User: The target is an RNA polymerase sigma factor from an Armatimonadota bacterium: MRQDVSAAISAGGTGLLNLRRGGAGVIHPRAPAAVDESDARGGVADALTDDVLVARARAGDRDAFALLVTRYQDRVHSITRAFVREPDDALDLVQETFVKAFQGLPRFRGGSSFYTWLYRIAVNNCKDFLRRRAVRPSISLEEELLQDAGSEPASHHPHADPAGMAEREELCAVVQAAVAMLPEKLRLAIVLHDIEGVPQREVAEILKCPVGTVKSHVFRGRRQLRKLLGDYVGDKD

The starting nanobody, numbered sequentially along its chain, is: QVQLQESGGGLVQAGGSLRLSCAASGSIKYVLSTTWYRQAPGKQREWVATMLGEMFQLYASSVEGRFTLSRDNAKNTVYLQMNSLKPEDTAVYYCNLNRASREYWGQGTQVTVSS

Predicted starting complex, target first:
């Protein structure tokens, strides 16, 4: 496996990529109450699973759906950013995803996890967007995605840790550019599995392909990332 | 670091209007969603409304039709327009911003609706 790249993305990805932790199956975000102050409001909301929130939202509890939006908005944004260069387009796709999720929630029966269902909506929105763009004149999707890979450093967004932030931001931008250079099928598998933490079986559900295909795409995606990251971090072999 | 500043609260007679503002400052470039909560004395904090961009807005049933969210992306500010105010709308109103696994809260602004 070119385990170096896979390990950096999967285990050390949060440090190397400065990425969010994996999908909802691994951890759940804390409730929006900011209850480091430990009031009763936040403690209860933090403990609620997706299954509980979904059941309440289906019963008409709009606060429960708003909590799901807060829990997943950044993860859906990460998925849309893997597809589209323009930040406004990525934000529009996030909004459209939650509109469709809200409208479709009565039909969600829990045969899959909520995040798997939600991410499928997001991926479908992104694919539809790319199909519409492919009808436009002259620029191929592959060329446009390669331009994104080369043109989007994240180093202009500093964090509270100034000593390490510039280096981490540069590495995050390099990894994001490398991911953007992957062919679509490999990129989708890497983003869903390695970045968002979705188990490969559930990635197969989202992408509507056999699990073996997901395994092959993750393997090939990690291999190509190793080559691309070697080029970026100055491995001149 | 992000700071949230709420404003626009005050005293108003029933039937009146107020516009609350939630301005985010600091290094946030994009505000994905903003949520308003309120807490009346002796009651638990209650969800009021959530806005994600211009296309997705949810309101509590008790305020739907009377309250409207809007945003000014250039000022990184979300507004809560509160019309047809009732005494039961009296509460401290808080805005909440959730970004990148971080949660930010304002200090709250008092809204008092006299009968």
């Amino acid at each position: 496996m070119r385990q170096d790249v896979s390990a950096a993305i999967s285990a050390g990805g949060t440090g190397l990529l400065n990425l969010r932790r994996g999908g909802a199956g691994v951890i759940h975000p804390r409730a929006p109450a900011a209850v480091d102050e430990s009031d009763a409001r936040g403690g209860v909301a933090d403990a609620l699973t997706d299954d509980v929130l979904v059941a309440r939202a289906r019963a008409g509890d709009r606060d429960a759906f708003a909590l799901l939006v807060t829990r997943y908005q950044d993860r859906v944004h990460s998925i849309t950013r893997a597809f589209v260069r323009e930040p406004d387009d990525a934000l529009d796709l996030v909004q459209e995803t939650f509109v469709k999720a809200f409208q479709g929630l009565p039909r969600f029966r829990g045969g899959s996890s909520f995040y798997t269902w939600l991410y499928r909506i997001a991926v479908n929105n992104c694919k539809d967007f790319l199909r519409r763009r492919a009808v436009r004149p002259s620029i191929s999707l592959e060329e446009e995605l390669l331009q994104d890979a080369g043109s989007e450093p994240a180093s202009h967004h500093p964090h509270a840790d100034p000593a390490g932030m510039a280096e981490r931001e540069e590495l995050c931008a390099v990894v994001q550019a490398a991911v953007a250079m992957l062919p679509e099928k490999l990129r989708l598998a890497i983003v869903l599995h390695d970045i968002e933490g979705v188990p490969q079986r559930e990635v197969a559900e989202i992408l509507k392909c056999p699990v073996g295909t997901v395994k092959s795409h993750v393997f090939r995606g990690r291999r190509q990332l190793r080559k691309l990251l070697g080029d970026y971090v100055g491995d001149k072999d | 670091q992000v700071q949230l500043q709420e404003s626009g609260g005050g005293l108003v007679q029933a039937g009146g209007s107020l516009r609350l503002s939630c301005a985010a400052s600091g290094s946030i470039k994009y505000v994905l969603s903003t949520t308003w909560y309120r807490q009346a004395p002796g009651k638990q904090r209650e969800w009021v409304a959530t806005m994600l961009g211009e296309m997705f807005q949810l309101y509590a049933s008790s305020v739907e039709g009377r309250f409207t969210l809007s945003r000014d992306n250039a000022k990184n500010t979300v507004y809560l327009q509160m019309n047809s105010l009732k005494p039961e709308d009296t509460a401290v109103y808080y805005c909440n911003l959730n970004r990148a696994s971080r949660e930010y809260w304002g200090q709250g602004t008092q809204v008092t609706v006299s009968s």

All structures and outcomes here are computed, not measured in experiments.

How does the F56→K mutant, in CDR2, stack up against the starting design on binding?

Reply: Far behind it, by prediction. The binder's F56 nestles among the target's F65, V69, F98, V99 and F102, while the lysine mutant has no reliable pose. Burying a charge in so hydrophobic a pocket is probably costly.

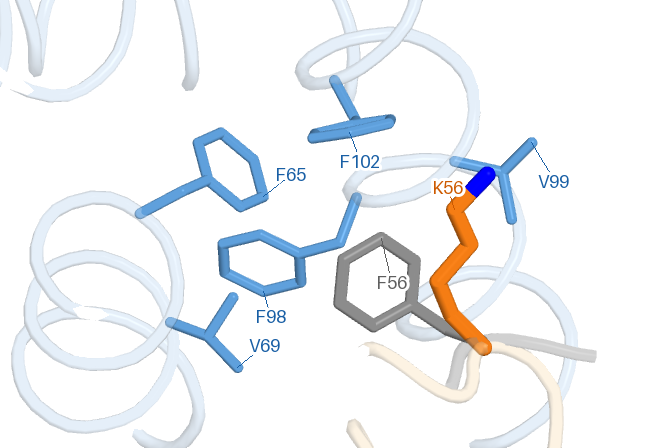
F56→K is overlaid on the earlier pose near the target's F65, F98 and F102, with the old side chain gray, the new one orange and target residues blue. Only one of the repeated predictions is pictured each time, with dashes for its possible hydrogen bonds; only those that persist from model to model count as bonds in the text.

User: Does F56→M disrupt association with the target?

Reply: Yes, predicted association is severely disrupted, and no dependable pose emerges. Methionine is hydrophobic, so greasiness alone seems insufficient. The target's phenylalanines may need a flat, rigid ring against them.

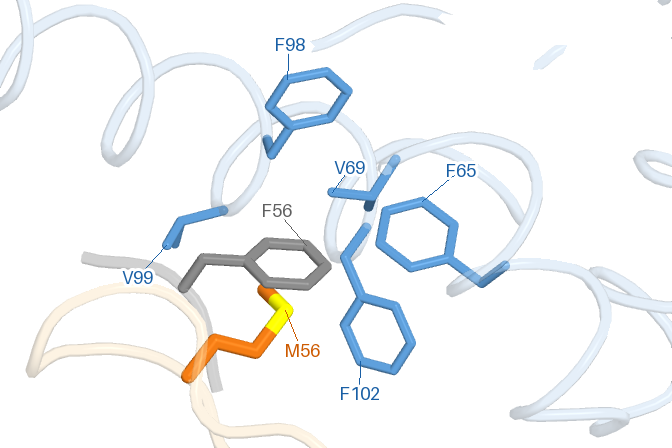
F56→M is shown with the target's F65, V69, F98, V99 and F102.

User: Is the L52→D mutant, also in CDR2, a stronger binder than the running best?

Reply: No, it is predicted to be far weaker. The binder's L52 rests against the target's Q95 and F98, and with aspartate the placement becomes uncertain. A short, charged side chain is likely a poor cover for that aromatic surface.

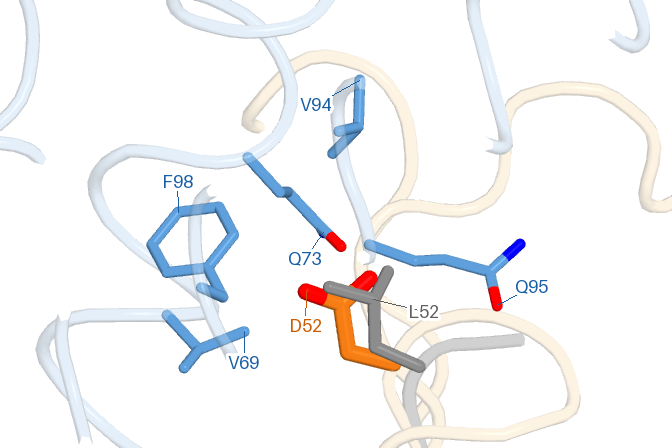
L52→D is overlaid on the earlier pose near the target's V94, Q95 and F98.

User: Does the CDR2 mutant T50→D retain, exceed or fall short of the running best's binding?

Reply: It falls far short in the prediction. The binder's T50 touches the target's A66, whereas the mutant finds no settled position. Alanine offers a carboxylate no partner, so the charge may lose its water without compensation.

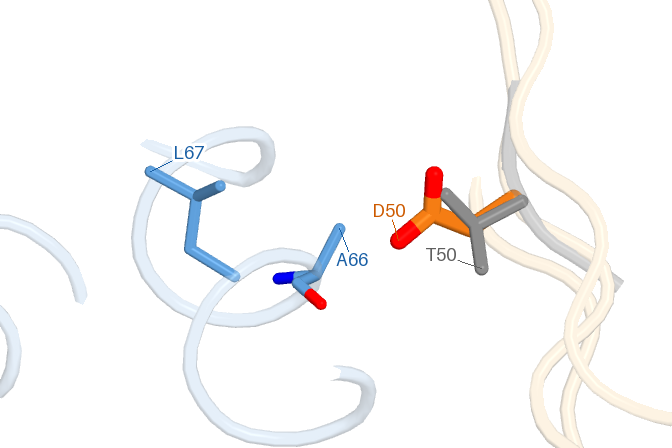
T50→D is overlaid on the earlier pose beside the target's A66 and L67.

User: How does E103→R, in CDR3, compare with the running best?

Reply: Its predicted binding is far behind, with no trustworthy pose. The binder's E103 only grazes the target's A31, which does not explain the loss. The target's R30 and R71 are nearby and might repel an arginine.

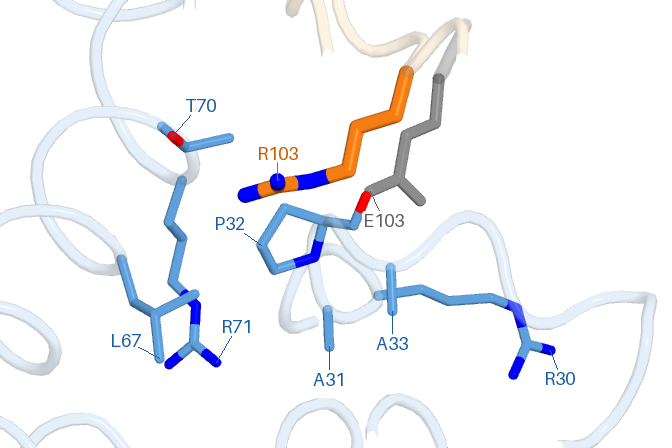
E103→R is overlaid on the earlier pose near the target's R30, A31 and R71.

User: Does L58→V, in CDR2, disrupt association?

Reply: Yes, modelled association is badly disrupted. The binder's L58 lies against the target's F65 and F102, but the valine mutant cannot be placed with confidence. Valine is shorter and branches closer to the backbone, so it may fail to reach those rings.

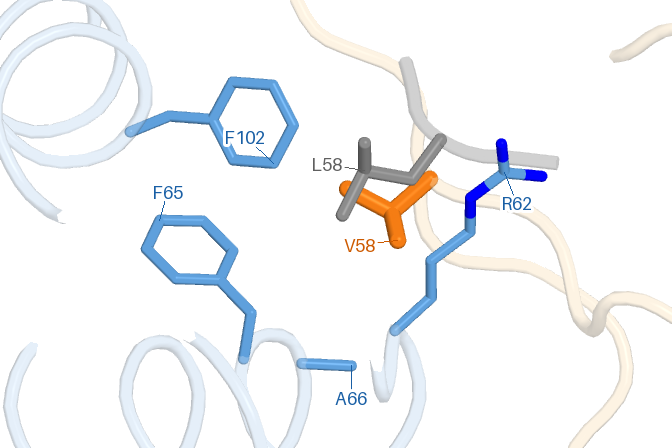
L58→V is shown with the target's R62, F65, A66 and F102.

User: Is the CDR2 mutant E54→M a stronger binder?

Reply: No, it is predicted to be weaker. The pose shifts, yet either residue hydrogen-bonds to the target's Q95 through its backbone, so the contacts leave the drop unexplained. A nonpolar side chain may be less suited to this spot.

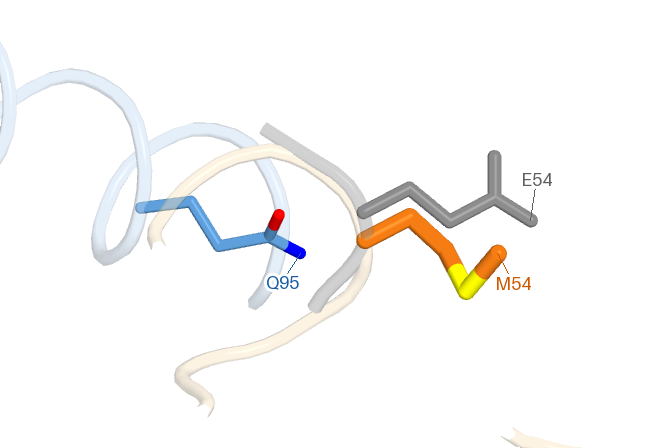
E54→M is shown beside the target's Q95.

User: Does S33→G, in CDR1, retain, exceed or fall short of the running best's binding?

Reply: It is expected to fall far short. The binder's S33 hydrogen-bonds to the target's Q73 through both backbone and side chain, and the mutant has no convincing pose. Glycine removes the hydroxyl and adds flexibility, and either could matter.

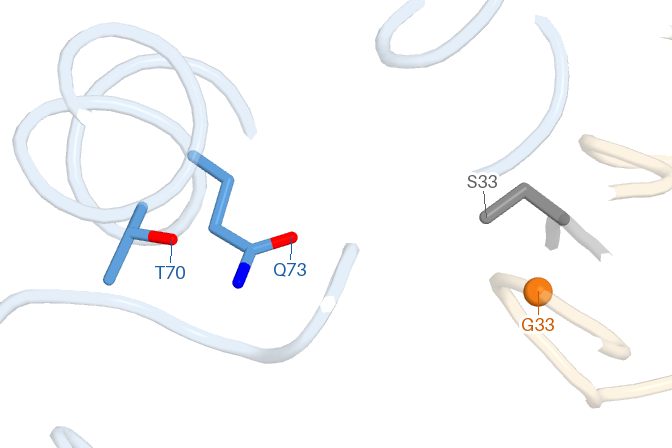
S33→G is shown with the target's T70 and Q73.

User: How does Q57→I, in CDR2, stack up?

Reply: Ahead on predicted binding, so it becomes the running best. Neither residue keeps steady contact with the target, but the pose shifts and the binder's N98 gains a hydrogen bond to the target's D74. The effect looks indirect: β-branched isoleucine may steady the strand carrying the binder's F56 and L58.

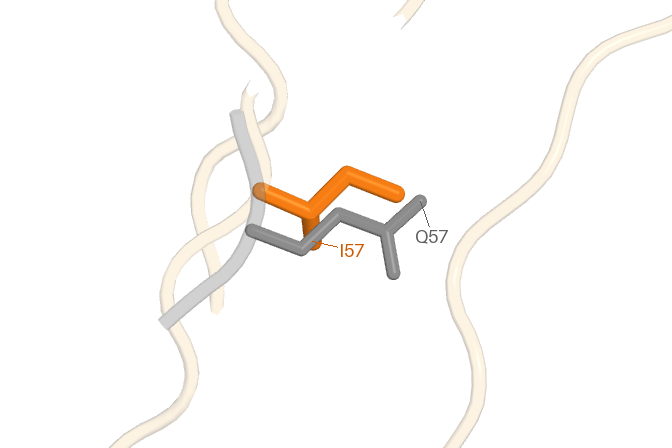
Q57→I is shown with no target residue close enough to draw.

User: With I57 carried forward, does F56→L disrupt association?

Reply: Yes, severely, according to the prediction. In the running best, F56 meets the target's F65, F98 and V99, while leucine yields no reliable pose. Together with lysine and methionine, this suggests that the pocket wants an aromatic ring's size and shape.

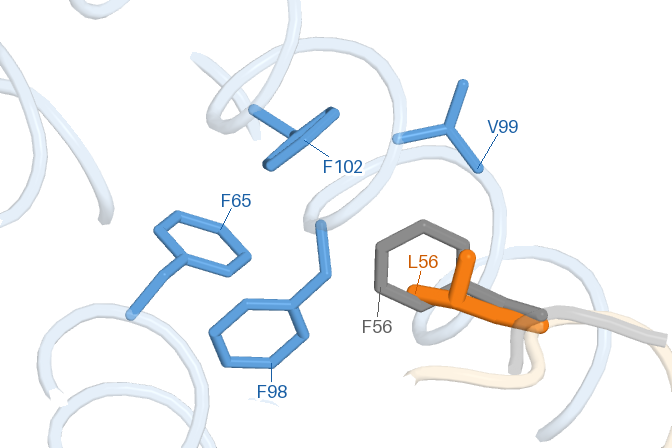
F56→L is overlaid on the earlier pose among the target's F65, F98, V99 and F102.

User: Is the CDR1 mutant Y30→S a stronger binder?

Reply: No, predicted binding is about equivalent, and Y30 stays. The tyrosine leans on the target's P87 and L91, whereas serine only brushes L91. The pose shifts, and the binder's L32 loses contact with the target's D74. These contacts apparently contribute little.

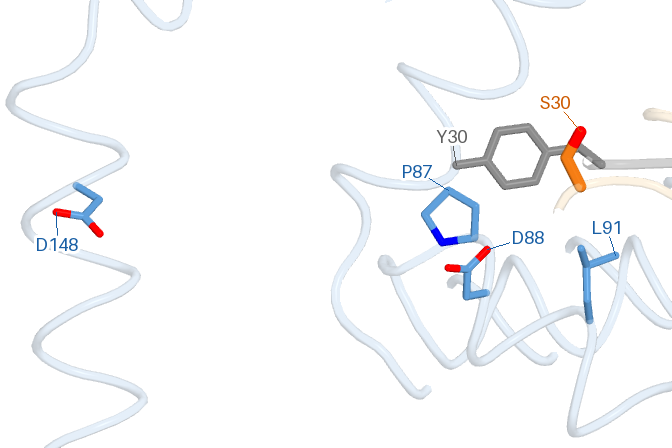
Y30→S is shown near the target's P87, D88 and L91.

User: Does E54→K retain, exceed or fall short of the running best's binding?

Reply: It exceeds it in the prediction, and K54 joins I57 in the running best. The backbone hydrogen bond to the target's Q95 persists, the pose shifts, and the binder's framework residue E64 gains close contact with the target's R62. Methionine's result suggests that merely removing the acid is not enough. A positive charge may suit the target's acidic D92 in this region, though no salt bridge to it appears.

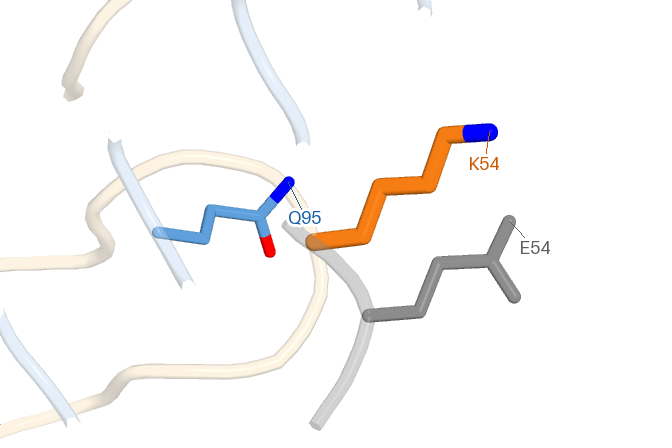
E54→K is shown beside the target's Q95.

User: How does M55→D, in CDR2, compare?

Reply: Roughly level on modelled binding, so M55 remains. Both residues hydrogen-bond to the target's Q95 through the backbone, which probably explains the tolerance. The pose shifts, and the binder's L32 and E64 lose their packing against the target's D74 and R62, respectively, at little apparent cost.

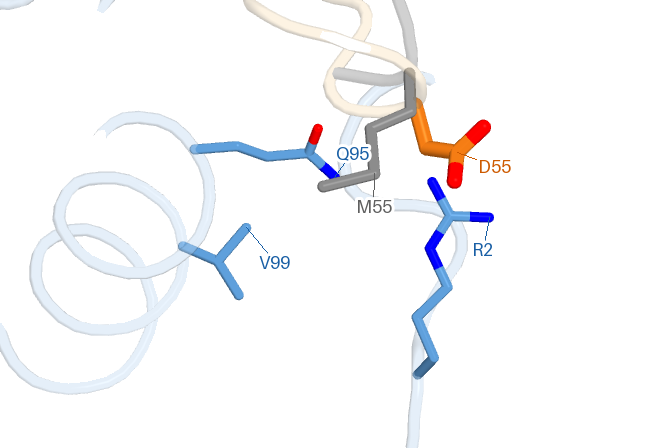
M55→D is shown with the target's R2, Q95 and V99.

User: Does L58→Y disrupt association?

Reply: Yes, predicted association is greatly disrupted. The binder's L58 now fits against the target's F65, A66 and F102, and tyrosine leaves the pose unresolved. Since smaller valine also fares poorly, the site seems closely matched to leucine's size.

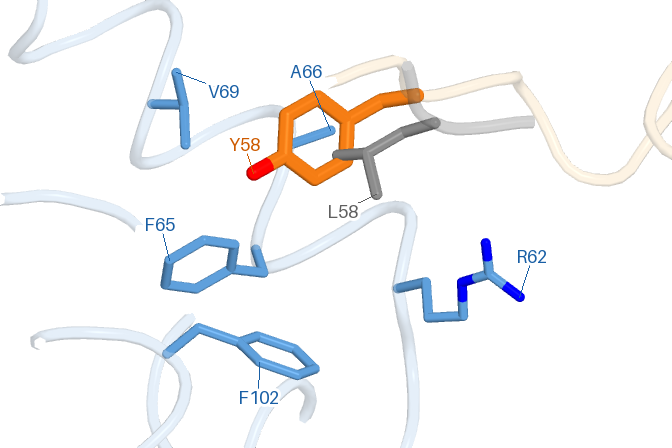
L58→Y is shown with the target's R62, F65, A66, V69 and F102.

User: Is the CDR2 mutant G53→D a stronger binder?

Reply: No, it is predicted to be far weaker. Glycine scarcely meets the target's Q95, while aspartate presses against L91 and comes close to the like-charged D92. As the pose shifts, the binder's N98 gains contact with the target's Q73, but its L32 and L52 lose the target's V94, and its L58 loses A66. Repulsion and added bulk may both unseat the loop.

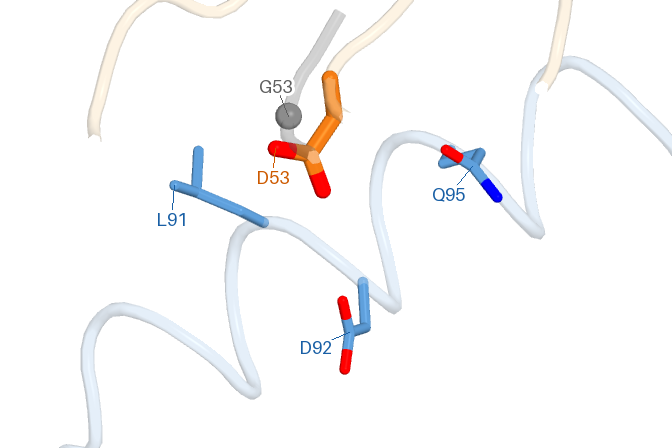
G53→D is shown with the target's L91, D92 and Q95.

User: Which design is best overall?

Reply: The one carrying Q57→I and E54→K, predicted to bind far better than the start: QVQLQESGGGLVQAGGSLRLSCAASGSIKYVLSTTWYRQAPGKQREWVATMLGKMFILYASSVEGRFTLSRDNAKNTVYLQMNSLKPEDTAVYYCNLNRASREYWGQGTQVTVSS

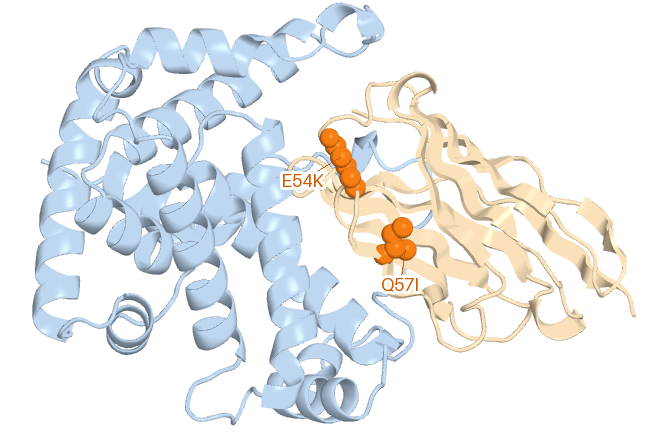
The whole final complex shows the target in pale blue, the binder in pale orange and the substituted side chains as orange spheres.

User: What does this target want from a binder?

Reply: The predictions favor a closely fitted hydrophobic CDR2 against the target's helices. That means phenylalanine at binder position 56 among the target's F65, F98, V99 and F102, leucine at 58 beside F65, A66 and F102, and leucine at 52 against V69, V94 and F98.

Around that core, they favor the binder's S33 hydrogen-bonding to the target's Q73, and the backbone of 54 and 55 bonding to Q95. Lysine at 54 and isoleucine at 57 help, perhaps indirectly. The binder's L32, W47, E64 and N98 also make contacts, but their importance is untested. Positions 30 and 55 each tolerate the substitution tried.

The predictions disfavor aspartate at binder positions 50, 52 and 53, arginine at 103, methionine at 54, glycine at 33, losing the ring at 56, and shrinking or enlarging the leucine at 58.